Client: The target is RNA polymerase Rpb6 from Bacteroidota: MTTNEEAMVFDTLLSVPGMNDVVKIDLKISRKNVFLLNRVIKRGLSNDPEEKDSNFFSNAPEETIRELQDLALDFLEKAGLVELSEKLSSLSAKDKK

The starting antibody Fv, with heavy (HC) and light (LC) chains each numbered sequentially, is: VH: QVQLVQSGSELKKPGASVKVSCKASGYTFTGNYMHWVRQAPGQGLEWMGWINEGNGKTTYADDFKGRFVFSLDTSVSTAYLQISSLKAEDTAVYYCARPALFFPILVYWGQGTLVTVSS VL: DIVMTQSPLSLPVTPGEPASISCKSSQSLLRSTTNRNRLAWYLQKPGQSPQLLIYWESKRFSGVPDRFSGSGSGTDFTLKISRVEAEDVGVYYCKQYGGKEAFGQGTKLEIK

Structure prediction before any mutation:
Amino acid sequence: MTTNEEAMVFDTLLSVPGMNDVVKIDLKISRKNVFLLNRVIKRGLSNDPEEKDSNFFSNAPEETIRELQDLALDFLEKAGLVELSEKLSSLSAKDKK
Amino acid sequence: QVQLVQSGSELKKPGASVKVSCKASGYTFTGNYMHWVRQAPGQGLEWMGWINEGNGKTTYADDFKGRFVFSLDTSVSTAYLQISSLKAEDTAVYYCARPALFFPILVYWGQGTLVTVSS
Amino acid sequence: DIVMTQSPLSLPVTPGEPASISCKSSQSLLRSTTNRNRLAWYLQKPGQSPQLLIYWESKRFSGVPDRFSGSGSGTDFTLKISRVEAEDVGVYYCKQYGGKEAFGQGTKLEIK
């Protein structure tokens, strides 16, 4: 399946009636796992060409991407990790793999 | 240290074109959006739109559809604003700006580029 | 598109006194999924690029003094400075960042 075909399939699934319904999720999660989850979200939203095999949403609406970014920031804020996460992300970019 | 360094001021005649550059350092250039913001002399800030650093898709504010074109050269981590058919009212400071990585709000700003359009 | 309206447009203050700036949006900025308002405040000091002060209508950005506070709901937002200092001189902008973005007209804060 090509990247364009994969994007079309995801867009179709995300457009099914009811997919925009709001769900309430209550969870308990450690600060460590909040940090790791945010790195997973960052990697998933990255446009890095080396992530070619990921199911990336290159045609996703900008608002959908913004909502995921809002959620990621909300988790970091509630865990008190916003500033730490920015510092570590800056170091990772400098220390290229 | 994230930095956005813009090209120097430009003096142009009406009808000419200008291309303002914004060179980024200190982050992965393809990981976010580059915004452009205009400030005419003595006036407020105007959001012009953005370009997706990863795929080059653009979104323009309604008043900036047409003569204003955003582009990228990822090989040198640089974003561009091109203005064609310059008019006197295009005289302004043009800023590039971008969010922090986990932060969907503009944090890093270039120093601004003054474009002056006069006969 | 969302229109942002600030008042006052000019705000002369005596050092040490409080200041208050209003910003109204033509549509709600509240995101029900996070219960956050997509509203930011910026300061542009004379001769400088804008700098972020407040995001989510009330959260101070890193390094911003606690004399700055934001509040509001939905469409009505306020930036307060509890005691104005000389370094606070400049133009204050509210900005919405949901969808196509927009700034308010700006409020010029001056020392009397």
């Amino acid at each position: 399946m090509t990247t364009n075909e994969e994007a079309m399939v995801f867009d179709t699934l995300l457009s099914v009636p009811g997919m925009n319904d709001v769900v309430k999720i209550d969870l308990k999660i450690s600060r460590k796992n909040v940090f790791l989850l945010n790195r997973v979200i960052k990697r998933g939203l990255s446009n890095d060409p080396e992530e070619k095999d990921s199911n990336f949403f290159s045609n996703a609406p900008e608002e959908t991407i913004r909502e995921l970014q809002d959620l990621a920031l909300d988790f970091l804020e509630k865990a008190g990790l916003v500033e730490l996460s920015e510092k570590l992300s800056s170091l990772s970019a400098k220390d290229k793999k | 240290q994230v930095q956005l360094v813009q090209s120097g001021s430009e003096l142009k005649k009406p009808g000419a074109s200008v291309k303002v550059s914004c060179k980024a350092s200190g982050y992965t250039f393809t990981g976010n959006y580059m915004h452009w913001v205009r400030q005419a002399p003595g006036q407020g800030l105007e959001w012009m739109g953005w370009i997706n650093e990863g795929n080059g898709k653009t979104t323009y504010a309604d008043d900036f559809k047409g003569r204003f074109v955003f582009s990228l050269d990822t090989s040198v981590s640089t974003a561009y604003l091109q203005i064609s058919s310059l008019k006197a009212e295009d005289t302004a400071v043009y800023y590039c700006a971008r969010p922090a990585l986990f932060f969907p709000i503009l944090v890093y700003w270039g120093q601004g580029t003054l474009v002056t359009v006069s006969s | 598109d969302i229109v942002m309206t600030q008042s006052p447009l000019s705000l002369p203050v005596t050092p040490g006194e409080p200041a208050s700036i209003s910003c109204k949006s033509s549509q709600s900025l509240l995101r029900s999924t996070t219960n956050r308002n997509r509203l930011a405040w910026y300061l542009q000091k004379p001769g400088q690029s804008p700098q972020l002060l407040i995001y989510w209508e009330s959260k101070r950005f890193s390094g911003v003094p606690d004399r700055f506070s934001g509040s509001g709901s939905g469409t009505d937002f306020t930036l307060k400075i509890s005691r104005v200092e000389a370094e606070d001189v400049g133009v204050y902008y509210c900005k919405q960042y949901g969808g196509k973005e927009a700034f308010g007209q700006g409020t010029k804060l001056e020392i009397k």

Consultant: All structures and binding changes here are computed predictions, not laboratory measurements.

Client: What does LC S32A do?

Consultant: Predicted binding hardly changes, so the start remains the working design. LC Ser32 only grazes target Val22 and alanine makes no lasting contact, suggesting there is little to lose here.

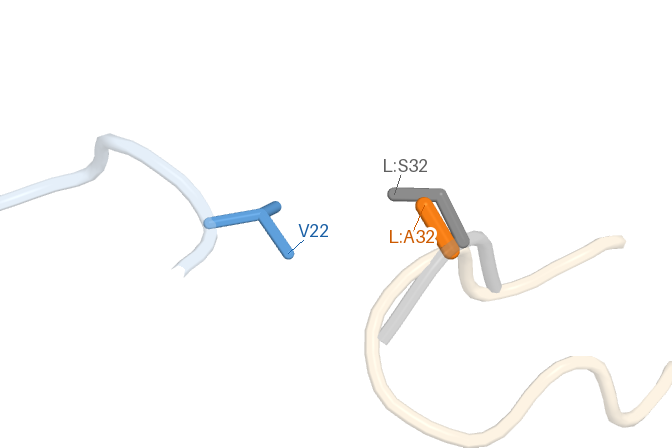
LC S32A near target Val22, with the old side chain gray, the new one orange and target residues blue. Here and below, any dashes link polar atoms that lie close in one sampled model; the discussion ignores those that don't recur across predictions.

Client: And HC A100G + F102S with LC G98N?

Consultant: This variant is predicted to bind better and becomes the working design. HC Phe102 rests against target Asn38, Lys42, Leu76 and Ser85, whereas serine hydrogen-bonds to Ser85 and Glu86. The neighboring HC Leu101 gains a backbone bond to target Glu86. A small polar residue may let the loop settle against this helix. HC Gly100 and LC Asn98 make little or no contact, but could still contribute.

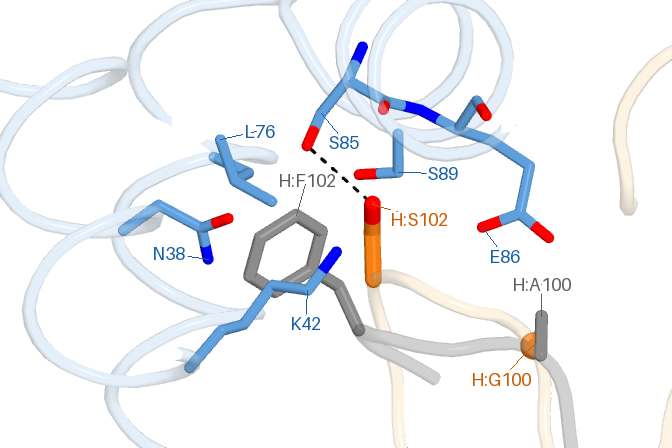
HC F102S + A100G with target Lys42, Ser85 and Glu86.

Client: What about HC G31Y + G54S + I105V?

Consultant: It scores level with the working design and is set aside. HC Tyr31 adds contact with target Leu45, Phe57 and Ser58, HC Ser54 touches target Asn47 in place of a backbone bond, and HC Val105 loses a faint contact with target Leu73. Extra contact alone does not ensure a predicted gain.

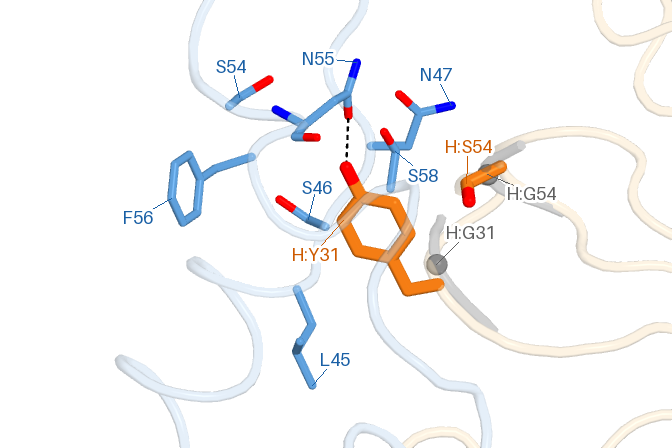
HC G31Y + G54S with target Leu45, Asn47 and Ser58.

Client: How does LC R36E fare?

Consultant: Predicted affinity falls, so arginine stays. Its salt bridge to target Asp74 disappears, the glutamate sits near target Glu77, and the binding pose shifts. Repulsion from this acidic helix is the likely cause.

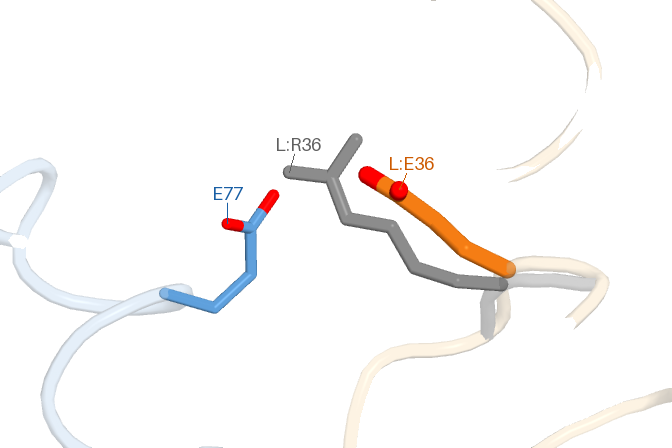
LC R36E near target Glu77, with the old binder overlaid on the new pose.

Client: And LC Y97R?

Consultant: Computed binding goes up, and the mutation is kept. LC Arg97 retains the backbone hydrogen bond to target Arg66 and adds a salt bridge to Asp70. That attraction apparently outweighs having two arginines close together.

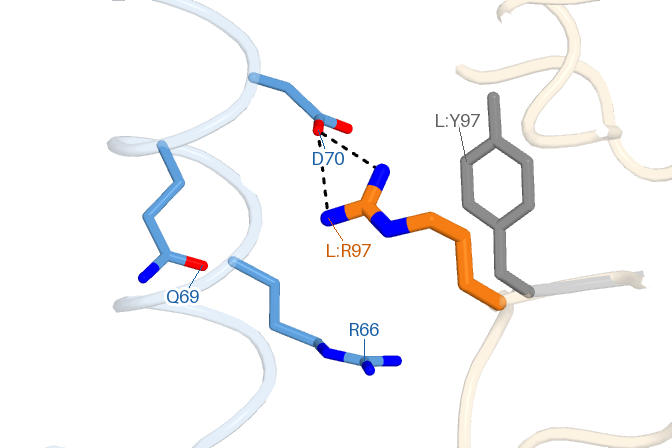
LC Y97R with target Arg66, Gln69 and Asp70.

Client: What happens with HC T28W + G100H and LC R97E?

Consultant: The variant underperforms in silico and is dropped. LC Glu97 loses the bridge to target Asp70, a plausible cause. However, HC His100 now presses against target Glu86 and Ser89 while HC Leu101 loses its hold on Glu86, so the blame may be shared. HC Trp28 merely brushes target Lys96.

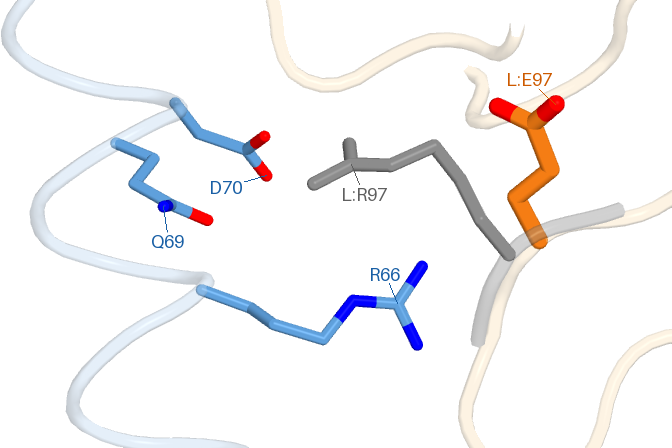
LC R97E with target Arg66, Gln69 and Asp70.

Client: How about HC L101D + F103Y with LC G99K?

Consultant: Predicted affinity holds steady, and the working design stands. HC Asp101 keeps the backbone bond to target Glu86 despite their like charges. HC Tyr103 trades target Leu73 for Val82 and Glu86, and LC Lys99 loses glycine's backbone bond to target Arg66. The contacts do not explain why this evens out.

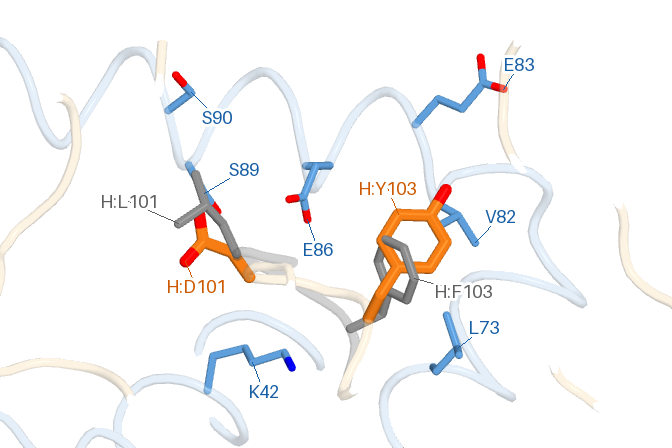
HC L101D + F103Y with target Leu73, Val82 and Glu86.

Client: And HC N55T + L101D with LC K59S?

Consultant: It scores about the same, so nothing carries forward. HC Asp101 again preserves the backbone bond, and HC Thr55 leans on target Ser58. LC Ser59 replaces a salt bridge to target Glu77 with a hydrogen bond, while LC Arg36 picks up a bridge to that glutamate, perhaps compensating.

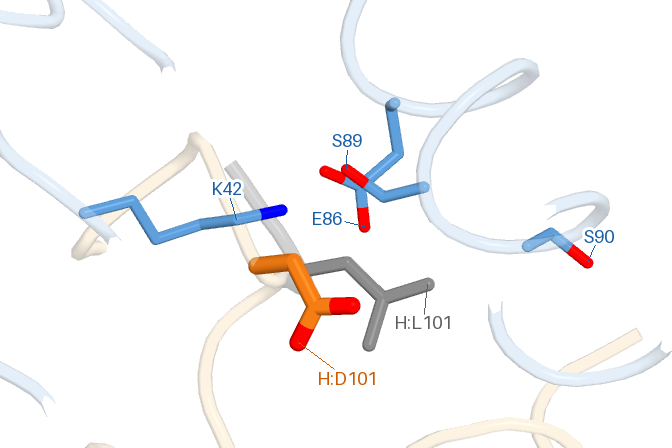
HC L101D with target Lys42, Glu86 and Ser89.

Client: What of HC L101N with LC R38Y + G99R?

Consultant: This one is predicted to bind worse and is discarded. LC Tyr38 lies against target Asp70 but gives up arginine's bridges to Glu63 and Asp70. LC Arg99 loses the backbone bond to target Arg66, and HC Asn101 lets go of target Lys42 and Ser90. Any of these losses could matter.

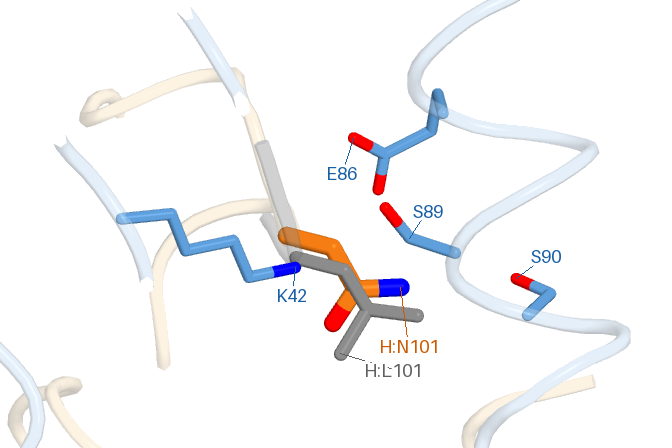
HC L101N with target Lys42, Glu86 and Ser90.

Client: And HC S102D with LC R36H + S62H?

Consultant: It outperforms the working design in silico and replaces it. HC Asp102 keeps a hydrogen bond to target Ser85, adds one to Ser89 and forms a salt bridge with Lys42, so a carboxylate seems to suit this spot. LC His36 holds target Asp74 by a hydrogen bond instead of a bridge, and LC His62 touches target Glu83 without serine's hydrogen bond. The aspartate is the likeliest contributor, though its effect is not isolated.

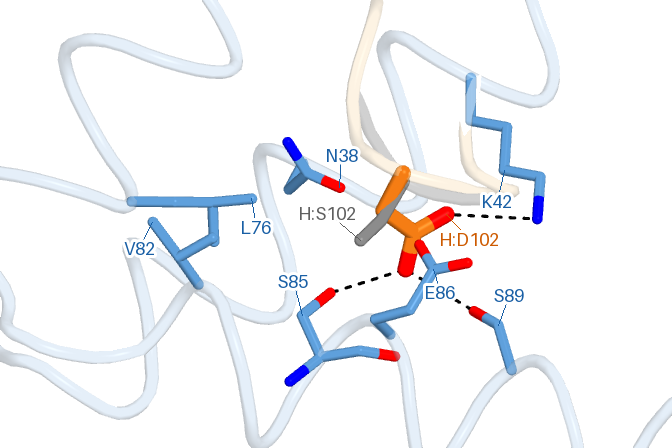
HC S102D with target Lys42, Ser85 and Ser89.

Client: What about HC L101M + Y108K with LC Y55D?

Consultant: Computed binding goes down, so none is kept. HC Tyr108 hydrogen-bonds to target Glu86, and the framework residue LC Tyr55 covers target Leu73 and bonds to Glu77. Neither replacement holds a contact. HC Met101 retains only target Ser89. The loss probably reflects a looser grip on both helices.

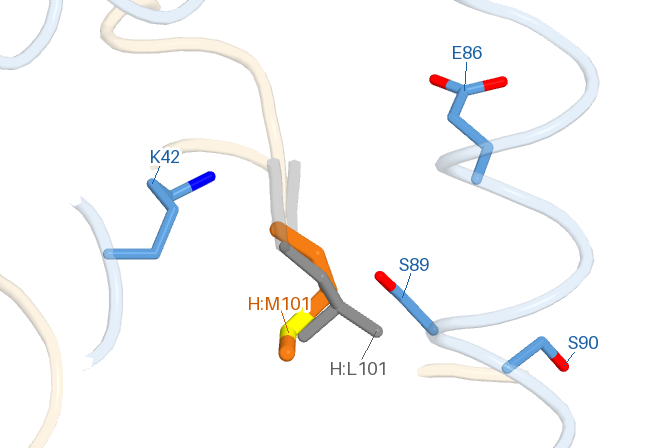
HC L101M with target Glu86, Ser89 and Ser90.

Client: How does HC D102S with LC H36K + R38Y do?

Consultant: It scores below the working design and is dropped. HC Ser102 gives up the bridge to target Lys42, and LC Tyr38 those to target Glu63 and Asp70. LC Lys36 forms one with target Asp74, apparently too little to compensate.

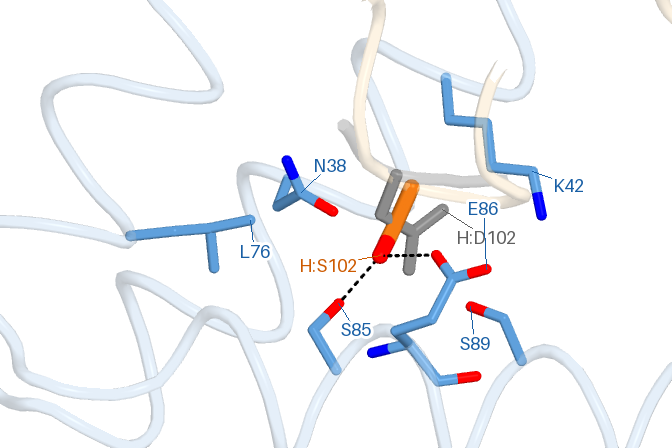
HC D102S with target Lys42, Ser85 and Ser89.

Client: And HC N55T with LC T33I + R38Y?

Consultant: Predicted affinity is essentially unchanged, so the working design stays. LC Tyr38 again loses both bridges, though it hydrogen-bonds to target Asp70. LC Ile33 nestles against target Glu67 and Leu71, and HC Thr55 against target Ser58. Either these offset the loss, or LC Arg38 matters less than its bridges suggest.

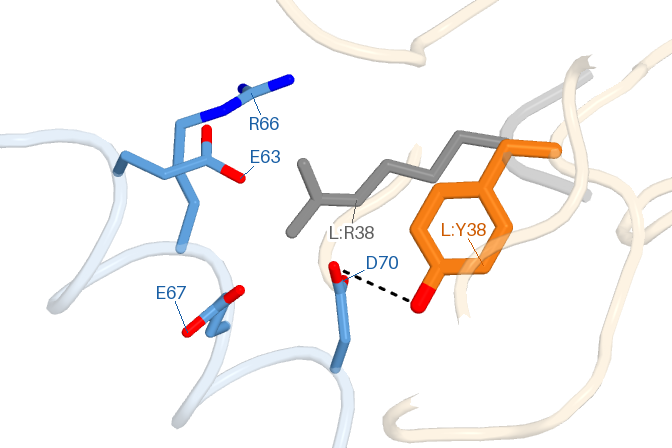
LC R38Y with target Glu63, Arg66 and Asp70.

Client: What does HC W50A + N52T with LC H62Y do?

Consultant: Computed binding stays level, and the variant is not adopted. HC Ala50 loses tryptophan's contact with target Arg66, HC Thr52 makes none, and HC Tyr33 releases target Glu62. LC Tyr62 reaches target Val82 as well as Glu83. That may compensate, or this heavy-chain patch may contribute little.

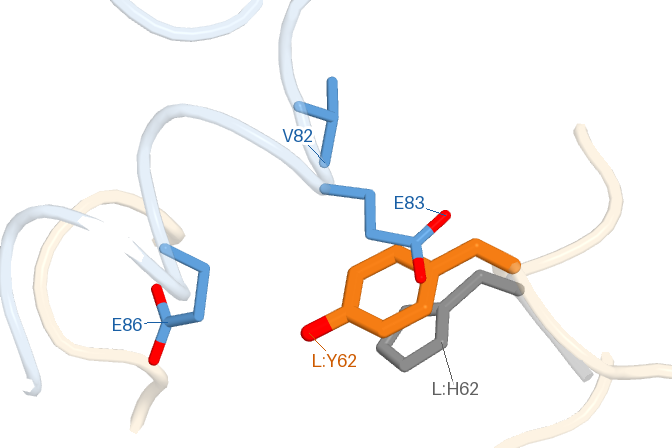
LC H62Y with target Val82, Glu83 and Glu86.

Client: And HC N32W?

Consultant: It ties with the working design in silico and is left out. Tryptophan rests on target Gln69, which asparagine only skims, with no evident benefit.

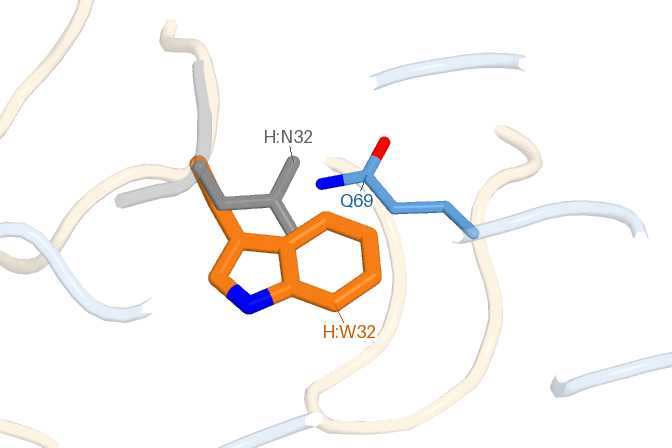
HC N32W beside target Gln69.

Client: Which design comes out best?

Consultant: The one carrying HC A100G + F102D and LC R36H + S62H + Y97R + G98N. It is predicted to bind far better than the start, with moderate confidence in the modelled interface: VH: QVQLVQSGSELKKPGASVKVSCKASGYTFTGNYMHWVRQAPGQGLEWMGWINEGNGKTTYADDFKGRFVFSLDTSVSTAYLQISSLKAEDTAVYYCARPGLDFPILVYWGQGTLVTVSS VL: DIVMTQSPLSLPVTPGEPASISCKSSQSLLRSTTNHNRLAWYLQKPGQSPQLLIYWESKRFHGVPDRFSGSGSGTDFTLKISRVEAEDVGVYYCKQRNGKEAFGQGTKLEIK

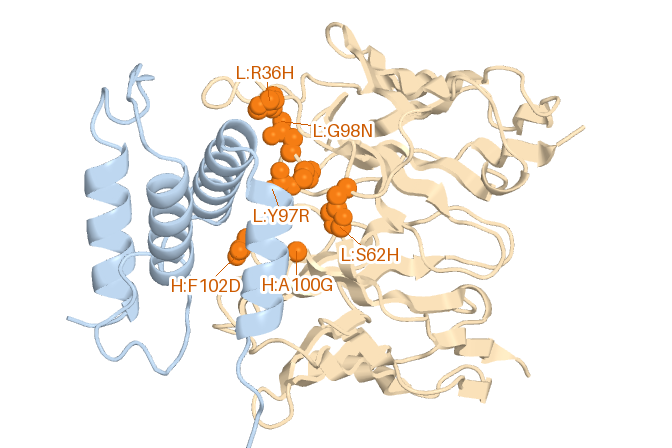
The final complex, with the target pale blue, the binder pale orange and side chains that differ from the start as orange spheres.

Client: What does this target want from a binder?

Consultant: The predictions favor positive or hydrogen-bonding side chains along the target's acidic helix, from Glu63 to Glu77. LC Arg97 opposite target Asp70 has the clearest support. LC Arg31, His36 and Arg38 also engage this helix, although Arg38 is replaceable in one combination.

At HC 102 they favor a small polar residue, preferably aspartate to meet target Lys42, beside an HC 101 backbone bond to target Glu86. The favored design also keeps aromatic rings over target Leu73, from HC Phe103 and LC Tyr55 and Trp56, with HC Tyr108 bonded to target Glu86.

They disfavor glutamate at LC 36 and, on evidence from combined mutations only, acids at LC 55 and 97 or lysine at HC 108. Added bulk at HC 31 or 32 brings no predicted gain.